The target is the alpha subunit shared by protein farnesyltransferase and geranylgeranyltransferase type 1, here from a flowering plant and possibly only one domain of it. The site spans several helices and loops, mixing aromatic side chains with charged and polar ones.

Target sequence: MDSREDDGGEPLSRMAEWRDVTPLPQDDGPNPVVPIAYKEEFRETMDYFRAIYKADERSPRALRLTRRAIHLNPGNYTVWHFRRLVLEALNADLDEELDFLQRIANSNSKNYQHHRRWVVERLGANARAKELNLIKKILSIDAKNYHAWSHRQWVLQALGGWEDELDYCQQLLEEDIFNNSAWNQFSARHDFT

The binder began as this 63-residue miniprotein: SDLKEDFEYVLKSFREDFKELQELKENDDMDEDEDKEKYIIELEETIKQQKKELKELMKMMNE

The two are predicted to dock like this:
């Protein structure tokens, strides 16, 4: 029995909590190649986002709206930036924000990485070990993952932890001497120690 | 929110990503593998979305 998507496709126009908002339509150009239901949900979500964004409403419903918009299209910087403004205004729990980010499939977008780094910076050294362990797990599955190596270097530069990095690189090179990503990381460690 | 500030940030990000794309395409090193090719494709899609977003922000600023 396959899983069904949980309720997240209910039109915003049918929700009582949104009845005071007048959505702001925009000319989207030619239709994208998607099912009609997803196209309509995306259009409606962005119409409501434009209204909330123009009003500069930094509320709990705005936070939920940006979550919905990100799930439908993670490529819009303005939605991610407004979400950060809302998180700050609400003094939101950034450990919960990391949980949200962890649930987003495929962390390859530049917007995703920028936002995750913004969160990790604010959590500080307490997030370092958790991030390095997550990256190590990703690299154990795909040792040449470009985004994972880029993020690992950023974490080490921003939060430290280079002292143990030589041992990690040596372990990877013992497993595959031709791992060019591990050789590059080994060289970067010497530059920062 | 400040539409001009968002426009300037997206524009800066576009310029940086465009420069990175050009450098990746000009760098003919031995690490040309599937992961680099996949990253280039993702970067090209990012730039495409940034162009769309810049156009939308300009429209909103002009009202």
């Amino acid at each position: 029995m396959d899983s069904r998507e949980d309720d997240g496709g209910e039109p915003l126009s049918r929700m009582a909590e949104w009845r005071d908002v007048t959505p702001l339509p925009q000319d989207d150009g030619p239709n994208p190649v998607v099912p009609i239901a997803y196209k309509e949900e995306f259009r409606e979500t962005m119409d409501y986002f434009r209204a909330i964004y123009k009003a500069d409403e930094r509320s709990p419903r705005a936070l939920r709206l940006t979550r919905r918009a990100i799930h439908l299209n993670p490529g819009n910087y303005t939605v991610w930036h407004f979400r950060r403004l809302v998180l700050e205004a609400l003094n939101a729990d950034l450990d919960e924000e990391l949980d949200f980010l962890q649930r987003i499939a495929n962390s390859n977008s530049k917007n995703y990485q920028h936002h995750r780094r913004w969160v990790v910076e604010r959590l500080g050294a307490n997030a370092r070990a958790k991030e390095l362990n997550l990256i190590k797990k990703i690299l154990s599955i795909d040792a040449k993952n470009y985004h994972a190596w880029s993020h690992r270097q950023w974490v080490l530069q921003a939060l430290g932890g280079w002292e143990d990095e030589l041992d990690y690189c040596q372990q990877l090179l013992e497993e595959d001497i031709f791992n060019n990503s591990a050789w590059n990381q080994f060289s970067a460690r010497h530059d920062f120690t | 929110s400040d539409l001009k500030e968002d426009f300037e940030y997206v524009l800066k990000s576009f310029r940086e990503d465009f420069k990175e794309l050009q450098e990746l395409k000009e760098n003919d090193d031995m690490d040309e593998d599937e992961d680099k090719e996949k990253y280039i494709i993702e970067l090209e899609e990012t730039i495409k979305q940034q162009k769309k977003e810049l156009k939308e922000l300009m429209k909103m600023m002009n009202e």

On the target, the site runs from Gln26 and Asp27, past Tyr53 and Tyr77, to Lys110 and His147. All structures and binding effects described here were computed, not measured.

Round 1 paired Y9L, in the binder's first helix, with E63L at its tail. The starting design could not be placed reliably on the target, so neither old residue had known contacts. The modeled complex suggested that the pair tightened binding, and it became the parent sequence, the design on which further mutations were tried. Leu9 grazed the target's Tyr77 and His81, while Leu63 found no lasting partner. Such light contacts did not explain the gain, and neither mutation could be credited alone.

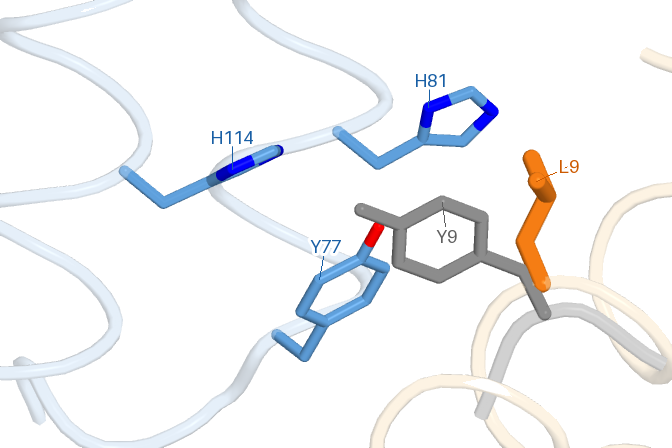
Y9L beside target Tyr77, His81 and His114, with the old side chain in gray, the new one in orange and target residues in blue. Here and below, any dashes link polar atoms that lie close in one sampled model; a bond that most other predictions lack is treated as absent in the text.

Round 2 tried E53D in the second helix. The binder's Glu53 lay against target Asn76 and Tyr77, hydrogen bonding to the backbone of Tyr77 and Thr78 and to the Thr78 side chain. As a result of the mutation, predicted affinity fell sharply, and the parent sequence stayed. The variant had no dependable docked position. Aspartate keeps the charge but is one carbon shorter, so it probably could not reach those hydrogen bond donors.

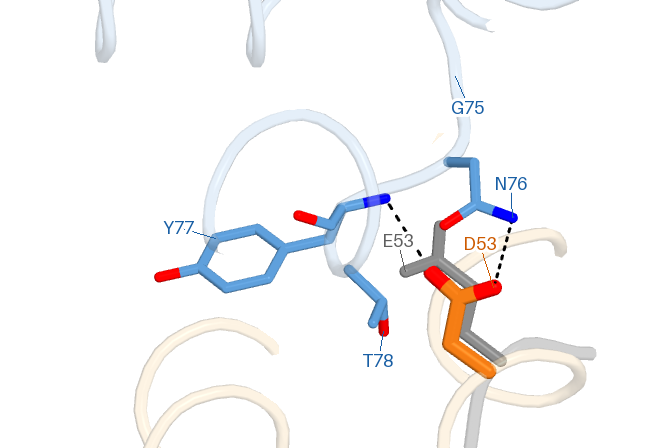
E53D beside target Gly75, Asn76, Tyr77 and Thr78.

Round 3 combined S13I in the first helix with K52I in the second. Ser13 had only brushed target Tyr77, and Lys52 had skimmed Gly29 and Pro30. Against the parent sequence, the prediction came out better, and both were kept. Ile13 now rested on Tyr77, whereas Ile52 just grazed Pro30; elsewhere, binder Asp35 lost its contact with target Lys144. Covering an aromatic ring with a hydrophobic side chain plausibly helped, though the two mutations were not tested separately.

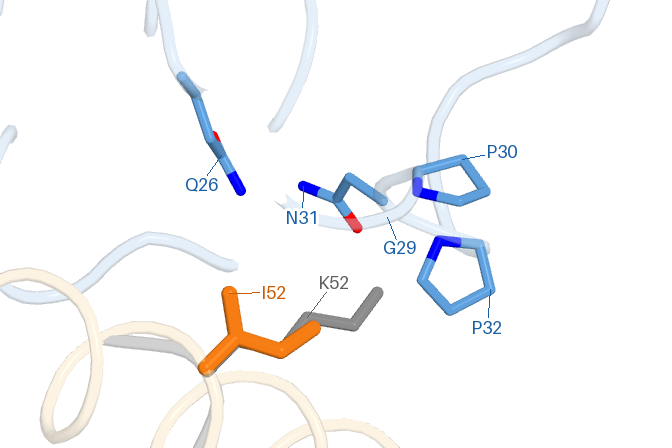
K52I near target Gln26, Gly29, Pro30, Asn31 and Pro32.

Round 4 made Q49A and K59R in the second helix. Gln49 had leaned on target Gly75 and Asn76, and Lys59 had formed a salt bridge with Asp27. The resulting binder was predicted to be on par with the parent sequence and was not adopted. Ala49 kept a faint contact with Gly75. Arg59 lay along target Gln26 and Asp27 and hydrogen bonded to the Pro25 backbone, but came close to the like-charged Arg50. Binder Asp35 regained target Lys144, and the backbone of binder Met60 hydrogen bonded to target Lys54. Gains and losses may have canceled.

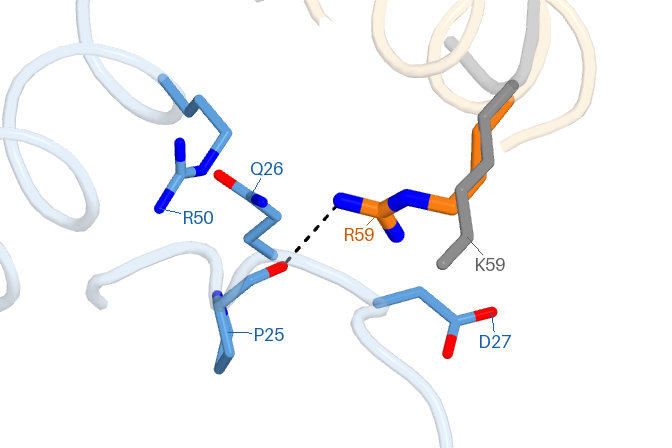
K59R with target Pro25, Gln26, Asp27 and Arg50.

Round 5 introduced D2H at the start of the first helix, where Asp2 had no consistent contact with the target. The computed verdict was stronger binding, and the mutation was carried forward. His2 hydrogen bonded to the backbone of target Tyr53 and nestled against Tyr53 and Asp56. The ring probably gave an idle position something to hold, and removing a negative charge near Asp56 may also have helped.

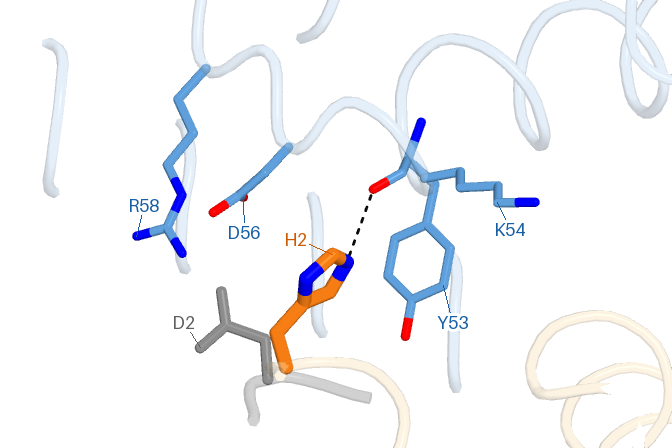
D2H beside target Tyr53, Lys54, Asp56 and Arg58.

Round 6 tested T46A in the second helix, where Thr46 made glancing contact with target Lys110. The model suggested no real change in binding, and threonine stayed. Ala46 had no regular partner, so the lost contact was probably worth little.

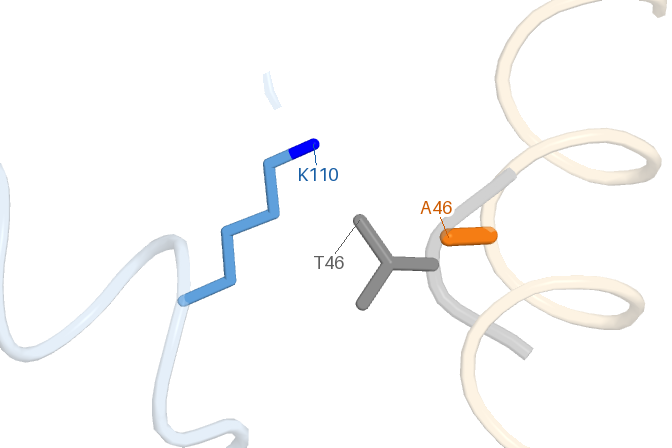
T46A near target Lys110.

Round 7 joined L3M in the first helix to K59I in the second. Leu3 had sat against target Tyr53, and Lys59, in this parent sequence, had formed a salt bridge with Asp28. With both mutations, computed affinity dropped steeply, and neither was kept. Met3 still met Tyr53, but Ile59 only brushed Asp27. Losing the positive charge beside the target's acidic loop was a likely cause, consistent with arginine having been tolerated, although methionine may have contributed.

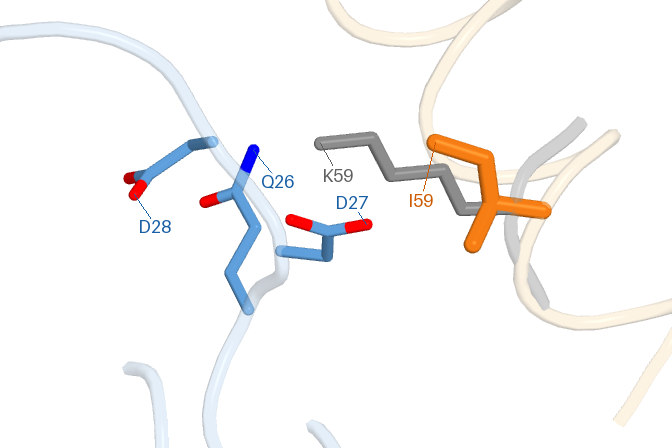
K59I beside target Gln26, Asp27 and Asp28.

Round 8 brought D17Q to the first helix and E42K to the second. Asp17 had lain against target Lys110 in a salt bridge, and Glu42 had hydrogen bonded to target His147. Compared with the parent sequence, the pair was predicted to be far worse and was dropped. No trustworthy arrangement of the complex emerged. Neutralizing one acid and reversing another probably suited the lysine-bearing end of the site poorly, but the blame could not be divided.

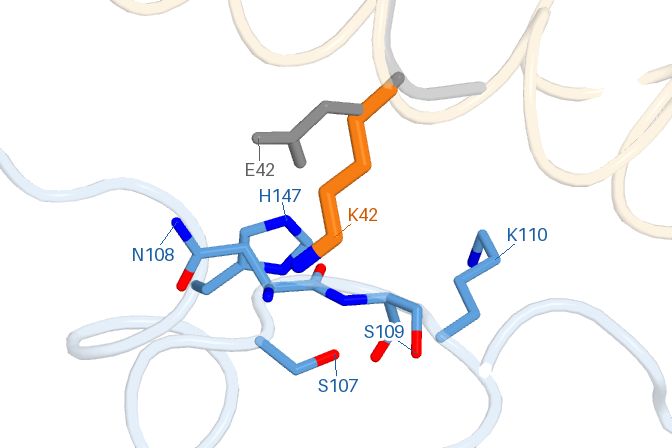
E42K, with the variant laid onto the earlier design's pose, near target Asn108, Lys110 and His147.

Round 9 placed E56W in the second helix. Glu56 had touched and hydrogen bonded to target Gln26 and formed a salt bridge with Arg50. Tryptophan here made a poorer binder in the prediction, so glutamate remained. Trp56 spread across target Gln26, Arg50, Tyr53 and Thr78, but made neither polar interaction. The broader contact apparently did not repay their loss.

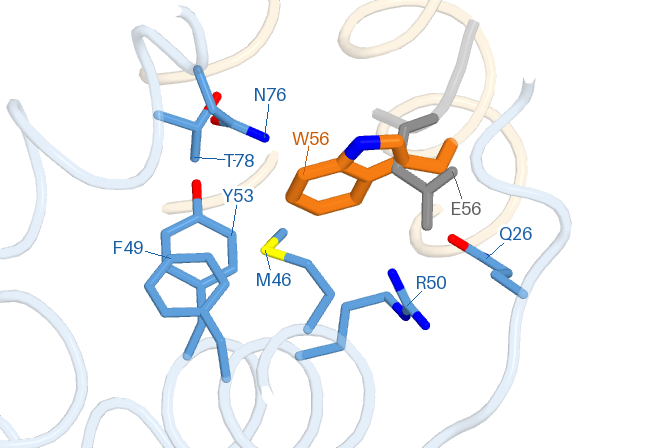
E56W among target residues including Gln26, Arg50, Tyr53 and Thr78.

Round 10 combined D35Y and E42D, both in the second helix. Asp35 had touched target Lys144 while sitting near the like-charged Asp142, and Glu42 had its hydrogen bond to His147. The expectation from the model was much weaker binding, and the parent sequence stood. The variant could not be docked with confidence. A shorter acid at position 42 may have fallen short of His147, or the bulky tyrosine may have fitted badly.

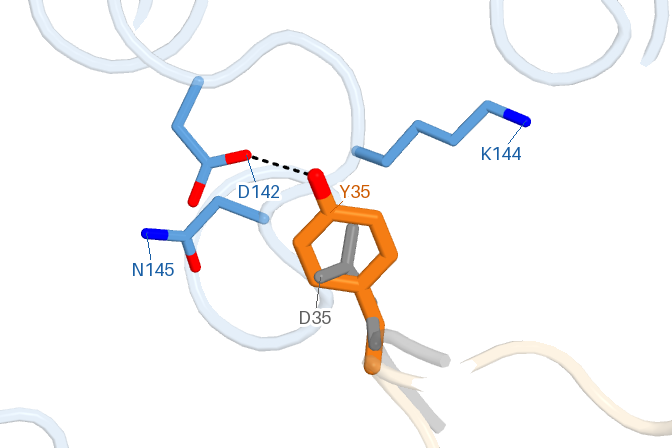
D35Y near target Asp142, Lys144 and Asn145.

Round 11 changed that same Asp35, next to target Asp142 and Lys144, with D35E alone. The modeled complex suggested unchanged binding, and the mutation was left behind. Glu35 made no persistent contact, implying that touching Lys144 was dispensable. That shifted suspicion for the previous result toward E42D, without clearing the tyrosine.

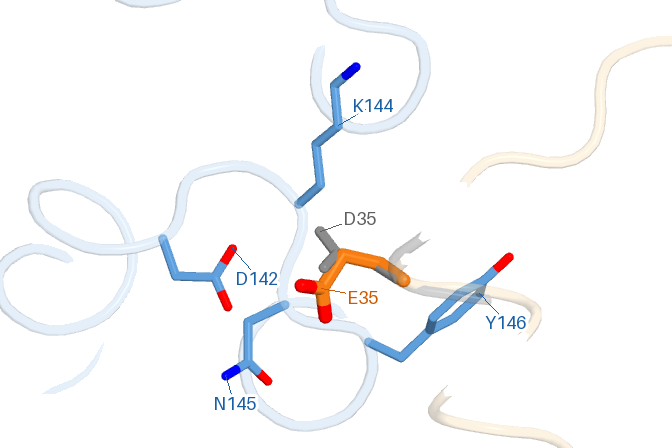
D35E near target Asp142, Lys144, Asn145 and Tyr146.

Round 12 tried V10L in the first helix, where Val10 rested on target Tyr77. As a result, predicted affinity rose, and leucine joined the parent sequence. Leu10 lay against the same ring, while its binder neighbor Leu9 lost contact with Tyr77 and His81. The longer side chain may have fitted Tyr77 more snugly, though the contacts alone did not explain the gain.

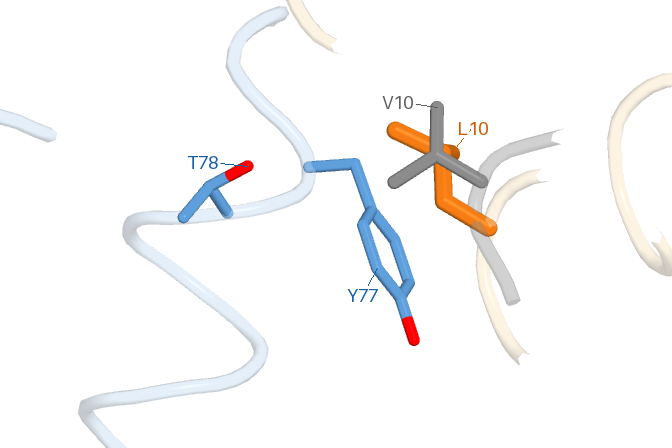
V10L beside target Tyr77 and Thr78.

Round 13 made L63Q at the tail, where Leu63 grazed target Lys54. Variant and parent sequence were computed to be about equivalent, and leucine stayed. Gln63 touched Lys54 just as lightly, suggesting that polarity mattered little at this edge.

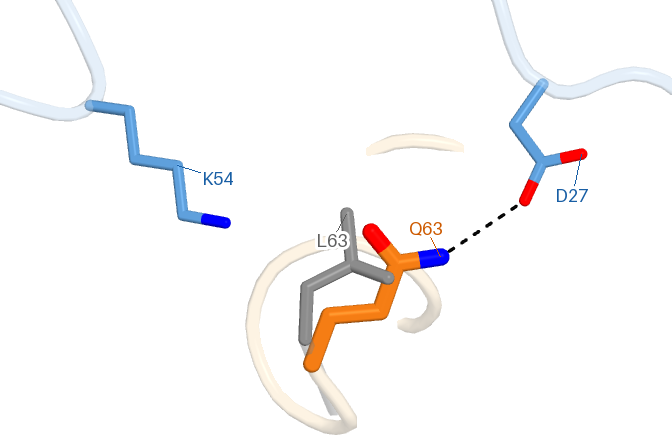
L63Q near target Asp27 and Lys54.

Round 14 applied T46V to the threonine that skimmed target Lys110. This binder was predicted to match the parent sequence and was not taken forward. Val46 pressed more fully against Lys110, but binder Tyr39 lost its hydrogen bond to that lysine, and binder Asp6 lost its packing against target Tyr53. Together with the alanine result, this suggested a tolerant position.

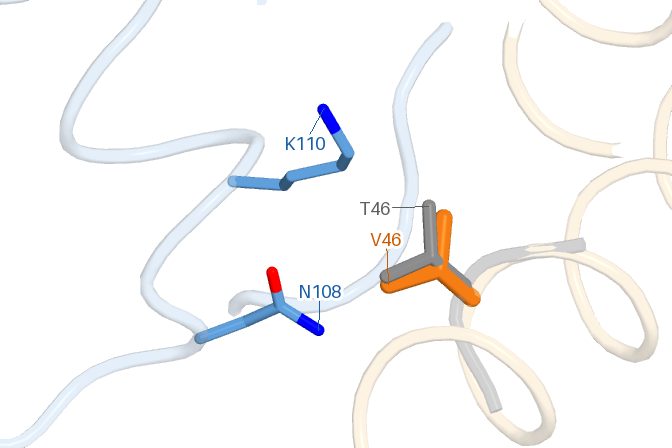
T46V beside target Asn108 and Lys110.

Round 15 tested I52T in the second helix, where Ile52 by now had no stable target contact. The model's estimate was that binding stayed about the same, and isoleucine was retained. Thr52 found no partner either, and binder Asp6 again lost its packing on target Tyr53. This indifference hinted that S13I had mattered more than K52I in round 3.

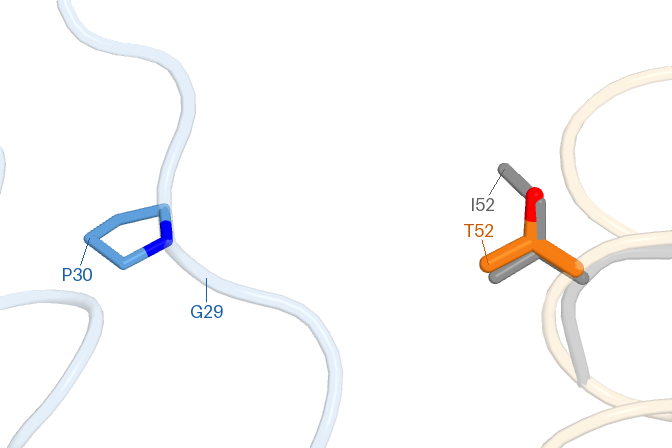
I52T near target Gly29 and Pro30.

The best design came from round 12 and carried D2H, Y9L, V10L, S13I, K52I and E63L. It was predicted to bind far better than the start, with a confidently modeled interface.

Final sequence: SHLKEDFELLLKIFREDFKELQELKENDDMDEDEDKEKYIIELEETIKQQKIELKELMKMMNL

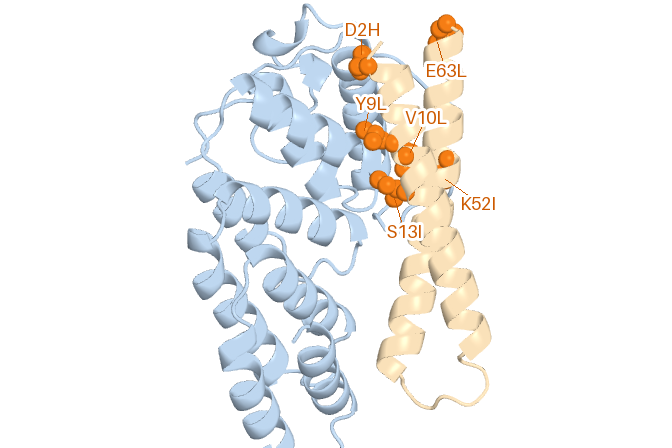
The whole final complex, with the target in pale blue, the binder in pale orange and side chains that differ from the start as orange spheres.

For this target, the predictions favored hydrophobic cover for two tyrosines: binder Leu10 and Ile13 on target Tyr77, and binder Leu3, Leu57 and Met60 on target Tyr53. Polar groups bordered that patch, with binder His2 bonding to the Tyr53 backbone and binder Asp6 to Tyr53 and His81. The clearest single requirement was a full-length glutamate at binder position 53, reaching the backbone of target Tyr77 and Thr78.

Further out, the predictions favored complementary charges and hydrogen bonds: acids at binder positions 17 and 20 for target Lys110, binder Tyr39 and Glu42 near target His147, glutamate at 56 near target Gln26 and Arg50, and a positive residue at 59 for target Asp27 and Asp28. The tests at 17, 42 and 59 all involved paired mutations, so those preferences were less certain. Binder positions 46, 52 and 63 appeared forgiving. The changes to avoid, by these predictions, were shortening a hydrogen-bonded glutamate, removing or reversing a paired charge, and trading polar interactions for bulk.